Interviewer: The binder is a 124-residue nanobody, numbered sequentially, and the target is a Mur ligase N-terminal catalytic domain-containing protein from a Chloroflexota bacterium.

Target sequence: MRLDELARGAGAVLEGDPEVEITGIAYDSRRVSPGDLFVAVHGLHVDGHHYVGDAVAKGAAAIALERRVEVPKGVAVLRMPSTRIGLAELSAEFYGPVR

Starting design: QVQLQESGGGLVQAGGSLRLSCAASGRTFSILEMGWFRQAPGKEREFVATVDWDDGSAVYADFVKGRFTLSRDNAKNMVYLQMNSLKPEDTAVYYCGAVVIDLDDPSRRVKFYWGQGTQVTVSS

A model of the two together, with the target as the first chain:
Amino acid sequence: MRLDELARGAGAVLEGDPEVEITGIAYDSRRVSPGDLFVAVHGLHVDGHHYVGDAVAKGAAAIALERRVEVPKGVAVLRMPSTRIGLAELSAEFYGPVR
Amino acid sequence: QVQLQESGGGLVQAGGSLRLSCAASGRTFSILEMGWFRQAPGKEREFVATVDWDDGSAVYADFVKGRFTLSRDNAKNMVYLQMNSLKPEDTAVYYCGAVVIDLDDPSRRVKFYWGQGTQVTVSS
Repeated sequence: MRLDELARGAGAVLEGDPEVEITGIAYDSRRVSPGDLFVAVHGLHVDGHHYVGDAVAKGAAAIALERRVEVPKGVAVLRMPSTRIGLAELSAEFYGPVR
Repeated sequence: QVQLQESGGGLVQAGGSLRLSCAASGRTFSILEMGWFRQAPGKEREFVATVDWDDGSAVYADFVKGRFTLSRDNAKNMVYLQMNSLKPEDTAVYYCGAVVIDLDDPSRRVKFYWGQGTQVTVSS
């Protein structure tokens, strides 16, 4: 799925290449596969925003963020007010039934 | 495969209350968050609320404005949406949605599942 199509329903501001192909969604930087959109969620026991570099190193094609952090050059970013809401909306758009 | 079963929809007068329930079942999965979306006639589906499965904290769409409360029961894999001060604008099909990890998938990528929806109708 194209990144711009994913971003449309999530209320996200897209920075970078809108035509990036997304093949999965990851929230855990340790389990990112090539082509994943990594969604940085602050919750549980860790803040996903601290692991953007790790996610990119494992092949994340794009990163979704709710606050400003350092992102490796050339990586597309979705900016949104809440990545908790964004994880739900992005996952629904990527895996959900026809709208 | 994860299945979601909603209940609790119905007809209520404006100002009234309803409680929606959703149960998740299936083989080996781990819930990350679970919550509700809605779709009114002629409109696109919109986010309502989601709860973090580990710490139980909930987040809500702005239009909720404290009228709805989302809670979860970890032991039963259930969520409940308490809807108070209902308005005609809340009339929609309400869909339970779950963000999960399929424990049989070695990639442990996120998956998403929908319920079939439950109708909520708020009359003026």

How does it sit?

Designer: Every structure and outcome here is computed, and no binding has been measured. The nanobody's framework residues Phe37, Phe47 and Trp114 lie along a target helix running from Arg84 to Tyr95, while CDR1 and CDR2 meet the helix near its start. CDR3 touches both the helix and the target loops around Ile25, Tyr27 and Asp36.

Interviewer: In CDR1, Glu33 rests against the target's Leu87. Is the nanobody a worse binder after Glu33Gln?

Designer: No, it is predicted to bind better, and this mutant becomes the baseline. Gln33 hydrogen-bonds to the backbone of target Arg84, whose side chain gains a salt bridge with binder Asp55. Glutamine has glutamate's reach, but its neutral amide can donate a hydrogen bond, which probably suits the helix backbone.

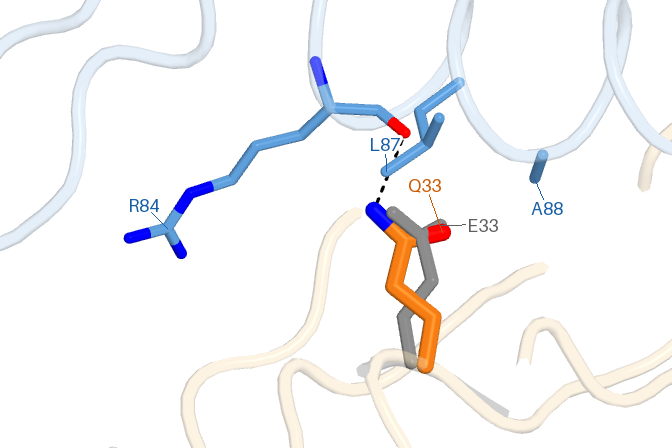
Glu33Gln beside target Arg84, Leu87 and Ala88, with the old side chain gray, the new one orange and target residues blue. Each close-up shows one of several predicted models, with close polar atoms joined by dashes; a bond that most other predictions lack is treated as absent in the text.

Interviewer: Its neighbor Leu32 packs on target Tyr27. Would Leu32Ile outcompete the baseline?

Designer: Plausibly it would, by the prediction, so the baseline now carries both swaps. Ile32 still touches Tyr27. The Asp55 salt bridge goes, but Gln33 adds a hydrogen bond to the backbone of target Ala88. Branching closer to the main chain may position Gln33 more favorably.

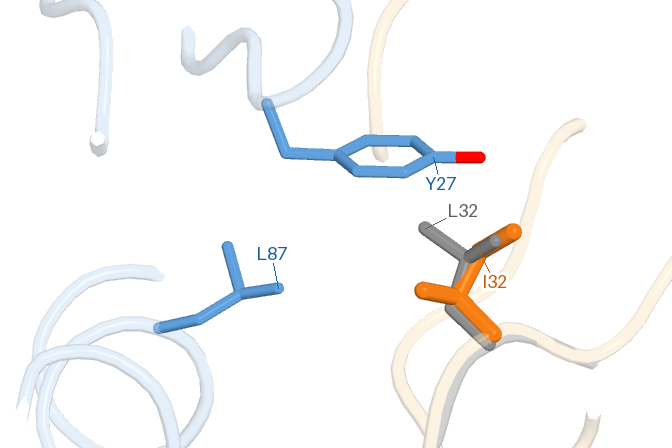
Leu32Ile with target Tyr27 and Leu87.

Interviewer: Gln33 now bonds to Arg84 and Ala88 and touches Leu87, while Lys111 in CDR3 lies against target Tyr95. Does Gln33Asn+Lys111Pro bind less well?

Designer: Yes, far less well in the model. The nanobody shifts, Asn33 only grazes the helix, and Pro111 finds no lasting contact. Binder Phe37 also leaves Ala88, and Val59 leaves Arg84. Asparagine may be too short and proline may distort CDR3, but this pair can't separate those effects.

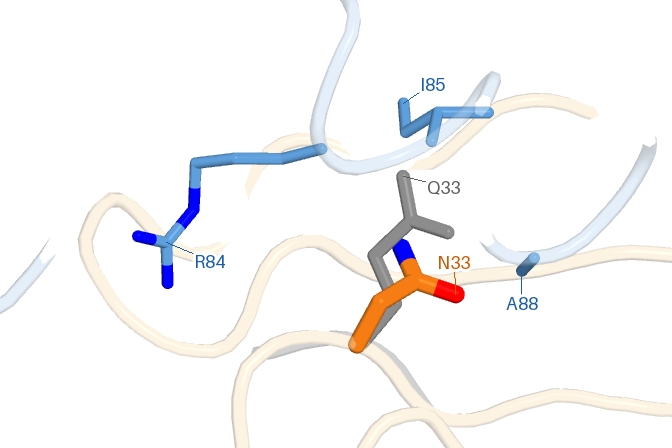
Gln33Asn near target Arg84, Ile85 and Ala88, with the old binder laid onto the new pose.

Interviewer: Phe112 in CDR3 covers target Ser91, Ala92 and Tyr95, and Ile32 touches Tyr27. Should Ile32Leu+Phe112Leu keep, gain or lose binding?

Designer: It is expected to lose a great deal. Both leucines keep the same partners, but Gln33 loses its Leu87 contact and its bond to Ala88. Position 32 reverts to a residue that fared worse earlier, and Leu112 may fill its site less fully than a flat ring. Their shares of the loss are uncertain.

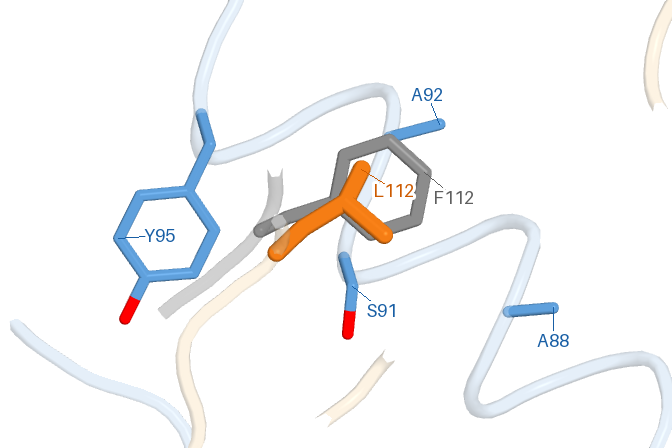
Phe112Leu with target Ala88, Ser91, Ala92 and Tyr95.

Interviewer: Val99, also in CDR3, sits against target Leu87. What happens with Val99Ala?

Designer: Predicted binding gets much weaker. Ala99 has no stable contact with the target, and Gln33 again loses its bond to Ala88. Removing two methyl groups probably leaves a gap in the hydrophobic packing around Leu87.

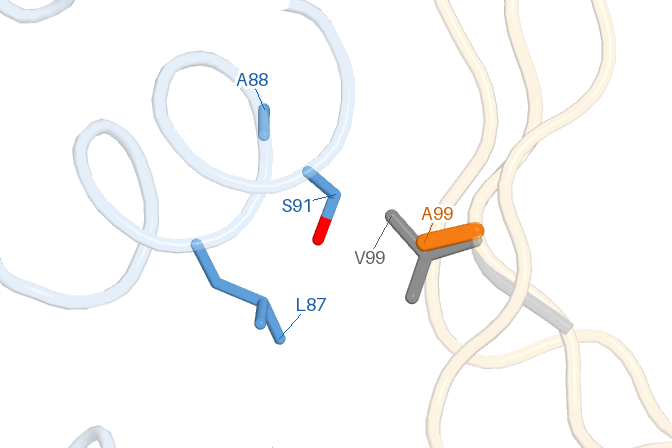
Val99Ala with target Leu87, Ala88 and Ser91.

Interviewer: The binder's Val110 packs on target Ile25, and its backbone hydrogen-bonds to Ile25's backbone and to Tyr95. Does Val110Lys make a worse binder?

Designer: Yes, a far worse one by prediction. The model can't place the nanobody reliably, so there are no new contacts to interpret. Lysine could form the same backbone bonds in principle, which suggests that its long, charged side chain doesn't fit this nonpolar spot.

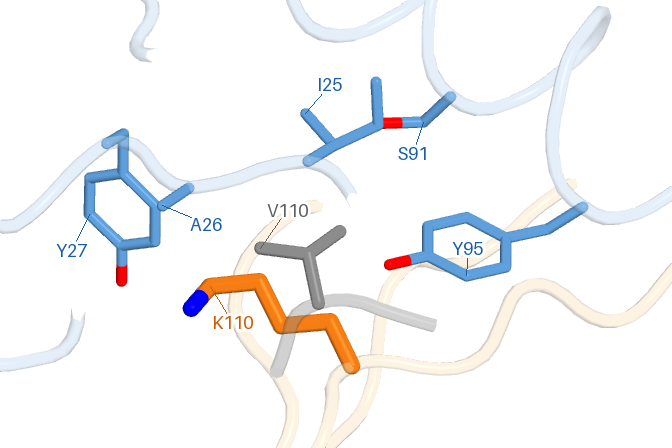
Val110Lys with target Ile25, Ala26, Tyr27, Ser91 and Tyr95.

Interviewer: Back to Gln33, with its two bonds to the helix backbone and its Leu87 contact. Would Gln33Thr outcompete the baseline?

Designer: No, it is expected to lose by a wide margin. Thr33 makes no persistent contact, and the disruption extends to CDR3, where Val110 loses its backbone bond to target Ile25. Threonine can donate a hydrogen bond, but its hydroxyl probably can't reach the helix.

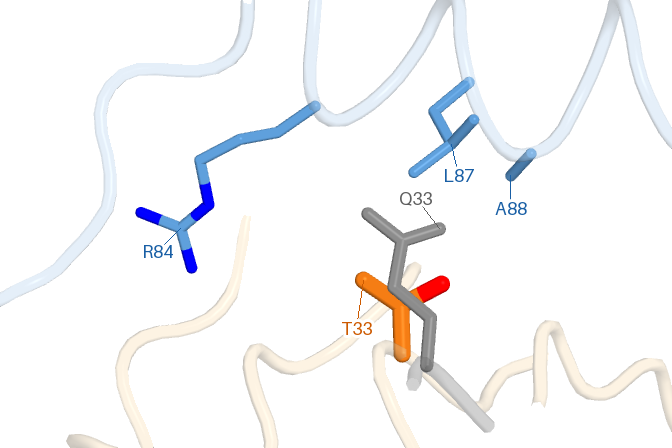
Gln33Thr with target Arg84, Leu87 and Ala88.

Interviewer: Lys111 leans on target Tyr95. Does Lys111Tyr bind less well?

Designer: No, about as well in the prediction, and the baseline stays. Tyr111 also packs on Tyr95, though binder Arg109 slips off target Gly24. A ring can apparently stand in for lysine's hydrocarbon stretch, so the positive charge seems dispensable.

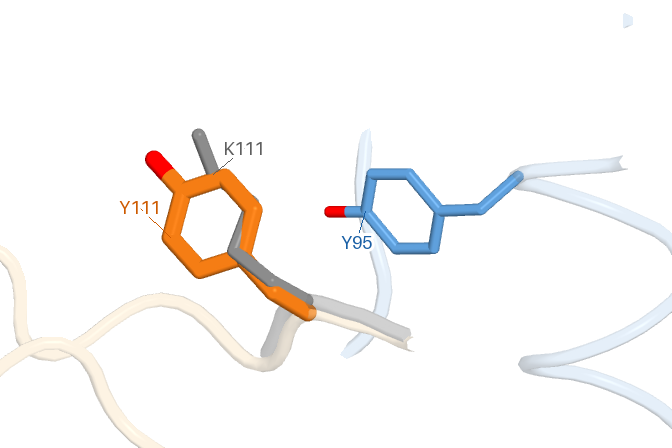
Lys111Tyr beside target Tyr95.

Interviewer: And Phe112, on Ser91, Ala92 and Tyr95: should Phe112Tyr keep, gain or lose binding?

Designer: It is likely to lose binding, according to the model. Tyr112 touches the same residues, but Gln33's bond to Ala88 disappears. The added hydroxyl may crowd the site or be buried without a partner, although the contacts don't establish either.

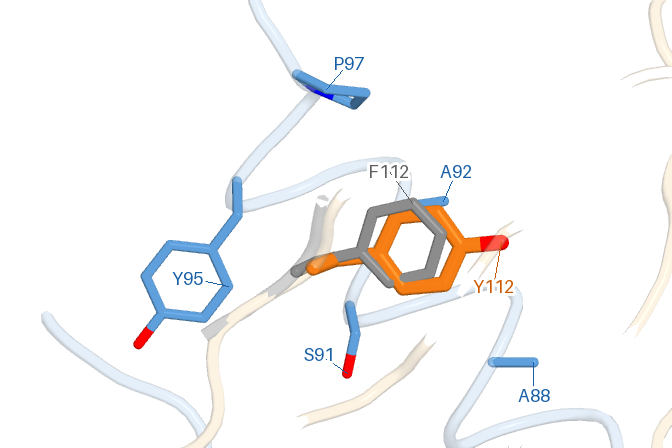
Phe112Tyr with target Ala88, Ser91, Ala92, Tyr95 and Pro97.

Interviewer: Thr50 in CDR2 just brushes target Arg84, and Lys111 rests on Tyr95. What happens with Thr50Tyr+Lys111Val?

Designer: Computed binding drops sharply. Tyr50 hardly meets target Ala88, and Val111 no longer holds Tyr95. Binder Asp52 gains a salt bridge to Arg84, but Phe37, Val59 and Arg109 each lose a contact. Tyrosine could be too bulky, valine too short, or both.

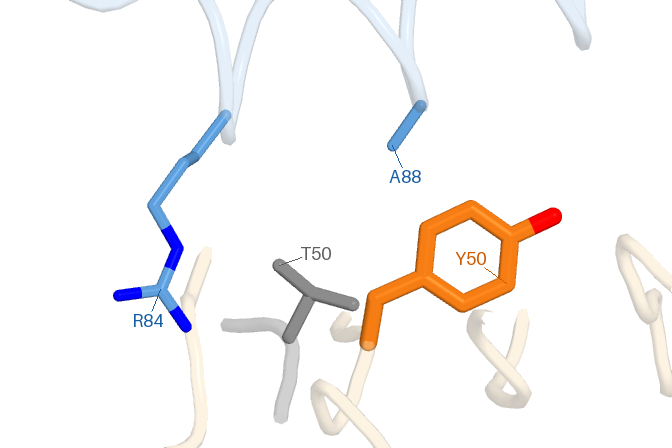
Thr50Tyr with target Arg84 and Ala88.

Interviewer: Arg109 in CDR3 forms a salt bridge with target Asp36, bonds to the backbones of Thr23 and Pro34, and touches Gly24. Is Arg109Lys a worse binder?

Designer: No, it is predicted to bind about the same, and the baseline keeps arginine. Lys109 only skims those loops, so the contacts don't explain the tie. Retaining a positive charge near Asp36 may be enough.

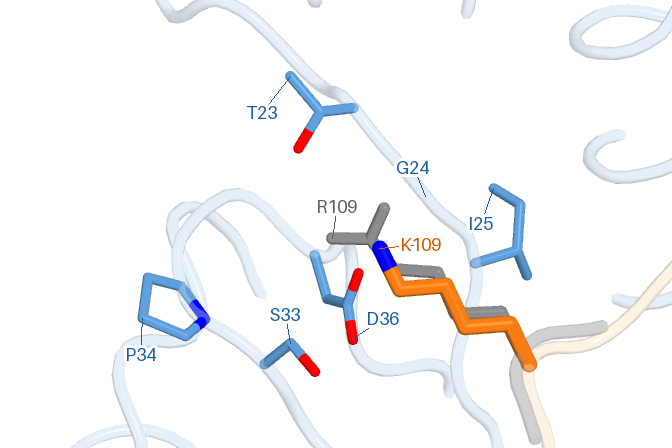
Arg109Lys with target Thr23, Gly24, Ile25, Ser33, Pro34 and Asp36.

Interviewer: Returning to Val99 and its contact with target Leu87, would Val99Ser outcompete the baseline?

Designer: No, the model puts it far behind. Ser99 makes only glancing contact with Leu87 and Ser91, and Gln33's bond to Ala88 goes. Serine and alanine fare similarly, which points to a need for valine's nonpolar bulk.

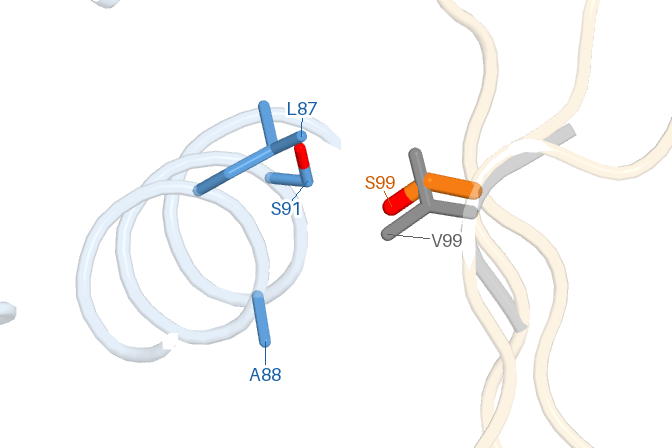
Val99Ser with target Leu87, Ala88 and Ser91.

Interviewer: Thr50 has only that faint contact with Arg84. Does Thr50Ile bind less well?

Designer: No, predicted binding is about level, so Thr50 stays. Ile50 and Val99 both pick up target Ala88, and Asp52 forms a salt bridge with Arg84, while Val59 loses its contact there. There seems to be room for isoleucine, but these extra contacts bring no clear benefit.

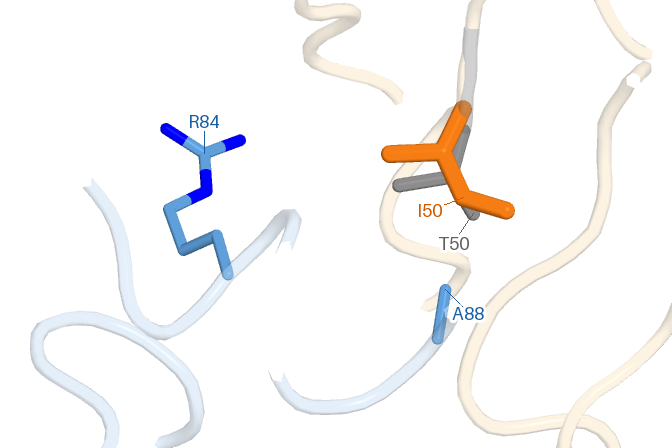
Thr50Ile with target Arg84 and Ala88.

Interviewer: Gln33 holds Arg84, Leu87 and Ala88. Should Gln33Asn on its own keep, gain or lose binding?

Designer: A large loss is expected. Asn33 is left at the fringe of all three residues, without the backbone bonds. It has the same amide on a chain one carbon shorter, so reach is the likely problem. This swap could account for the earlier loss with Lys111Pro, leaving proline's own effect unknown.

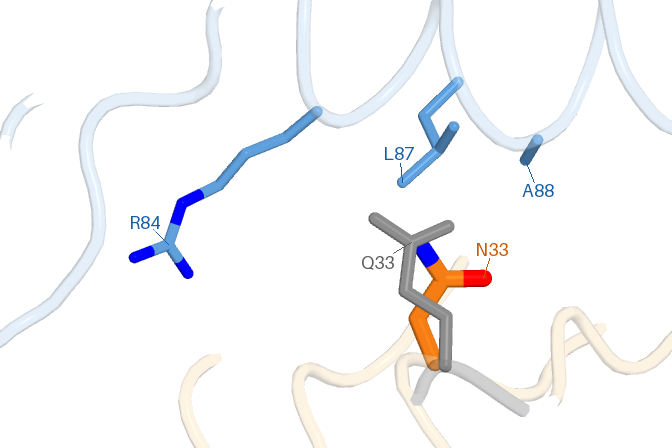
Gln33Asn with target Arg84, Leu87 and Ala88.

Interviewer: In CDR3, Ile101 now scarcely reaches target Tyr27, and Arg108 lies against target Arg31, another positive charge. What happens with Ile101Tyr+Arg108Gly?

Designer: Predicted binding improves, and both swaps join the baseline. Tyr101 packs on Tyr27, while Gly108 has little contact with the target. Binder Asp52 and Asp55 both gain salt bridges to Arg84, and Arg109 settles against Asp36. Better aromatic packing and relief of charge repulsion are both plausible, but neither swap is tested alone.

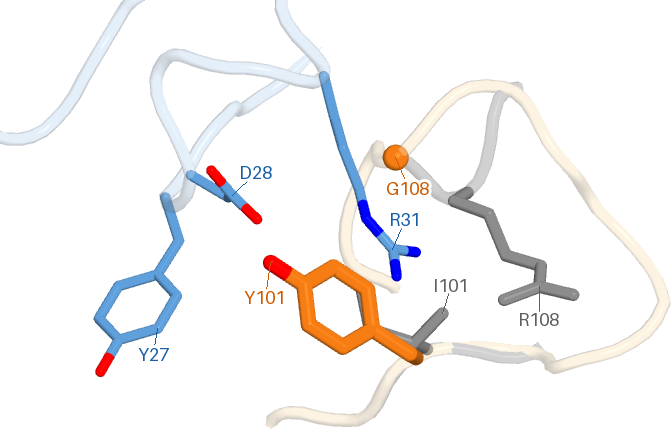
Ile101Tyr+Arg108Gly with target Tyr27, Asp28 and Arg31.

Interviewer: In that baseline, Arg109 bonds to target Thr23 and Pro34, touches Gly24 and pairs with Asp36. Is Arg109Tyr a worse binder?

Designer: Yes, far worse in the prediction. Tyr109 trades that network for a contact with target Ser33, and Asp52's salt bridge to Arg84 also goes. Since lysine is tolerated in the earlier baseline, positive charge probably matters more here than arginine's exact bonds.

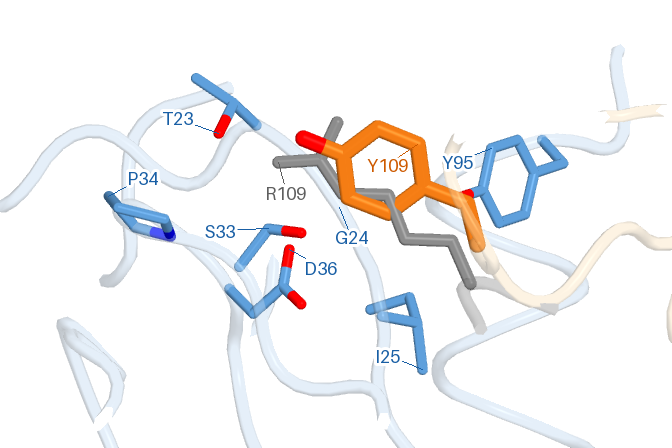
Arg109Tyr with target Thr23, Gly24, Ile25, Ser33, Pro34, Asp36 and Tyr95.

Interviewer: Which design comes out best overall?

Designer: The one carrying Leu32Ile+Glu33Gln+Ile101Tyr+Arg108Gly. It is predicted to bind far better than the starting design, with a confidently modelled interface.

Final design: QVQLQESGGGLVQAGGSLRLSCAASGRTFSIIQMGWFRQAPGKEREFVATVDWDDGSAVYADFVKGRFTLSRDNAKNMVYLQMNSLKPEDTAVYYCGAVVYDLDDPSGRVKFYWGQGTQVTVSS

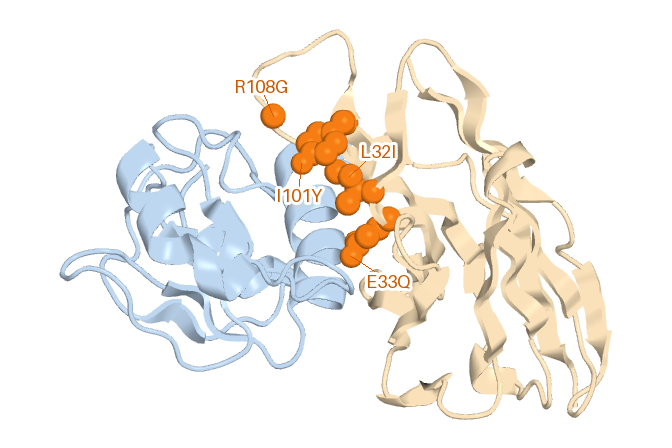
The final complex, with the target pale blue, the binder pale orange and the side chains that differ from the start as orange spheres.

Interviewer: So what does this target want from a binder?

Designer: Along the target helix, the predictions favor glutamine at binder position 33, long enough to donate hydrogen bonds to the backbone of Arg84 and Ala88, with isoleucine beside it at 32. They favor valine at 99 against Leu87 and phenylalanine at 112 against Ser91, Ala92 and Tyr95. Framework aromatics and the CDR2 aspartates around Arg84 complete that face, though no swap tests them directly.

At the target loops, they favor valine at 110 against Ile25 and a positive charge at 109 near Asp36. As a pair, tyrosine at 101 on Tyr27 and glycine at 108 near Arg31 also do well. Position 111 accepts lysine or tyrosine, and 50 accepts threonine or isoleucine.

They argue against shorter side chains at 33, smaller ones at 99, lysine at 110, an added hydroxyl at 112, and an uncharged ring at 109.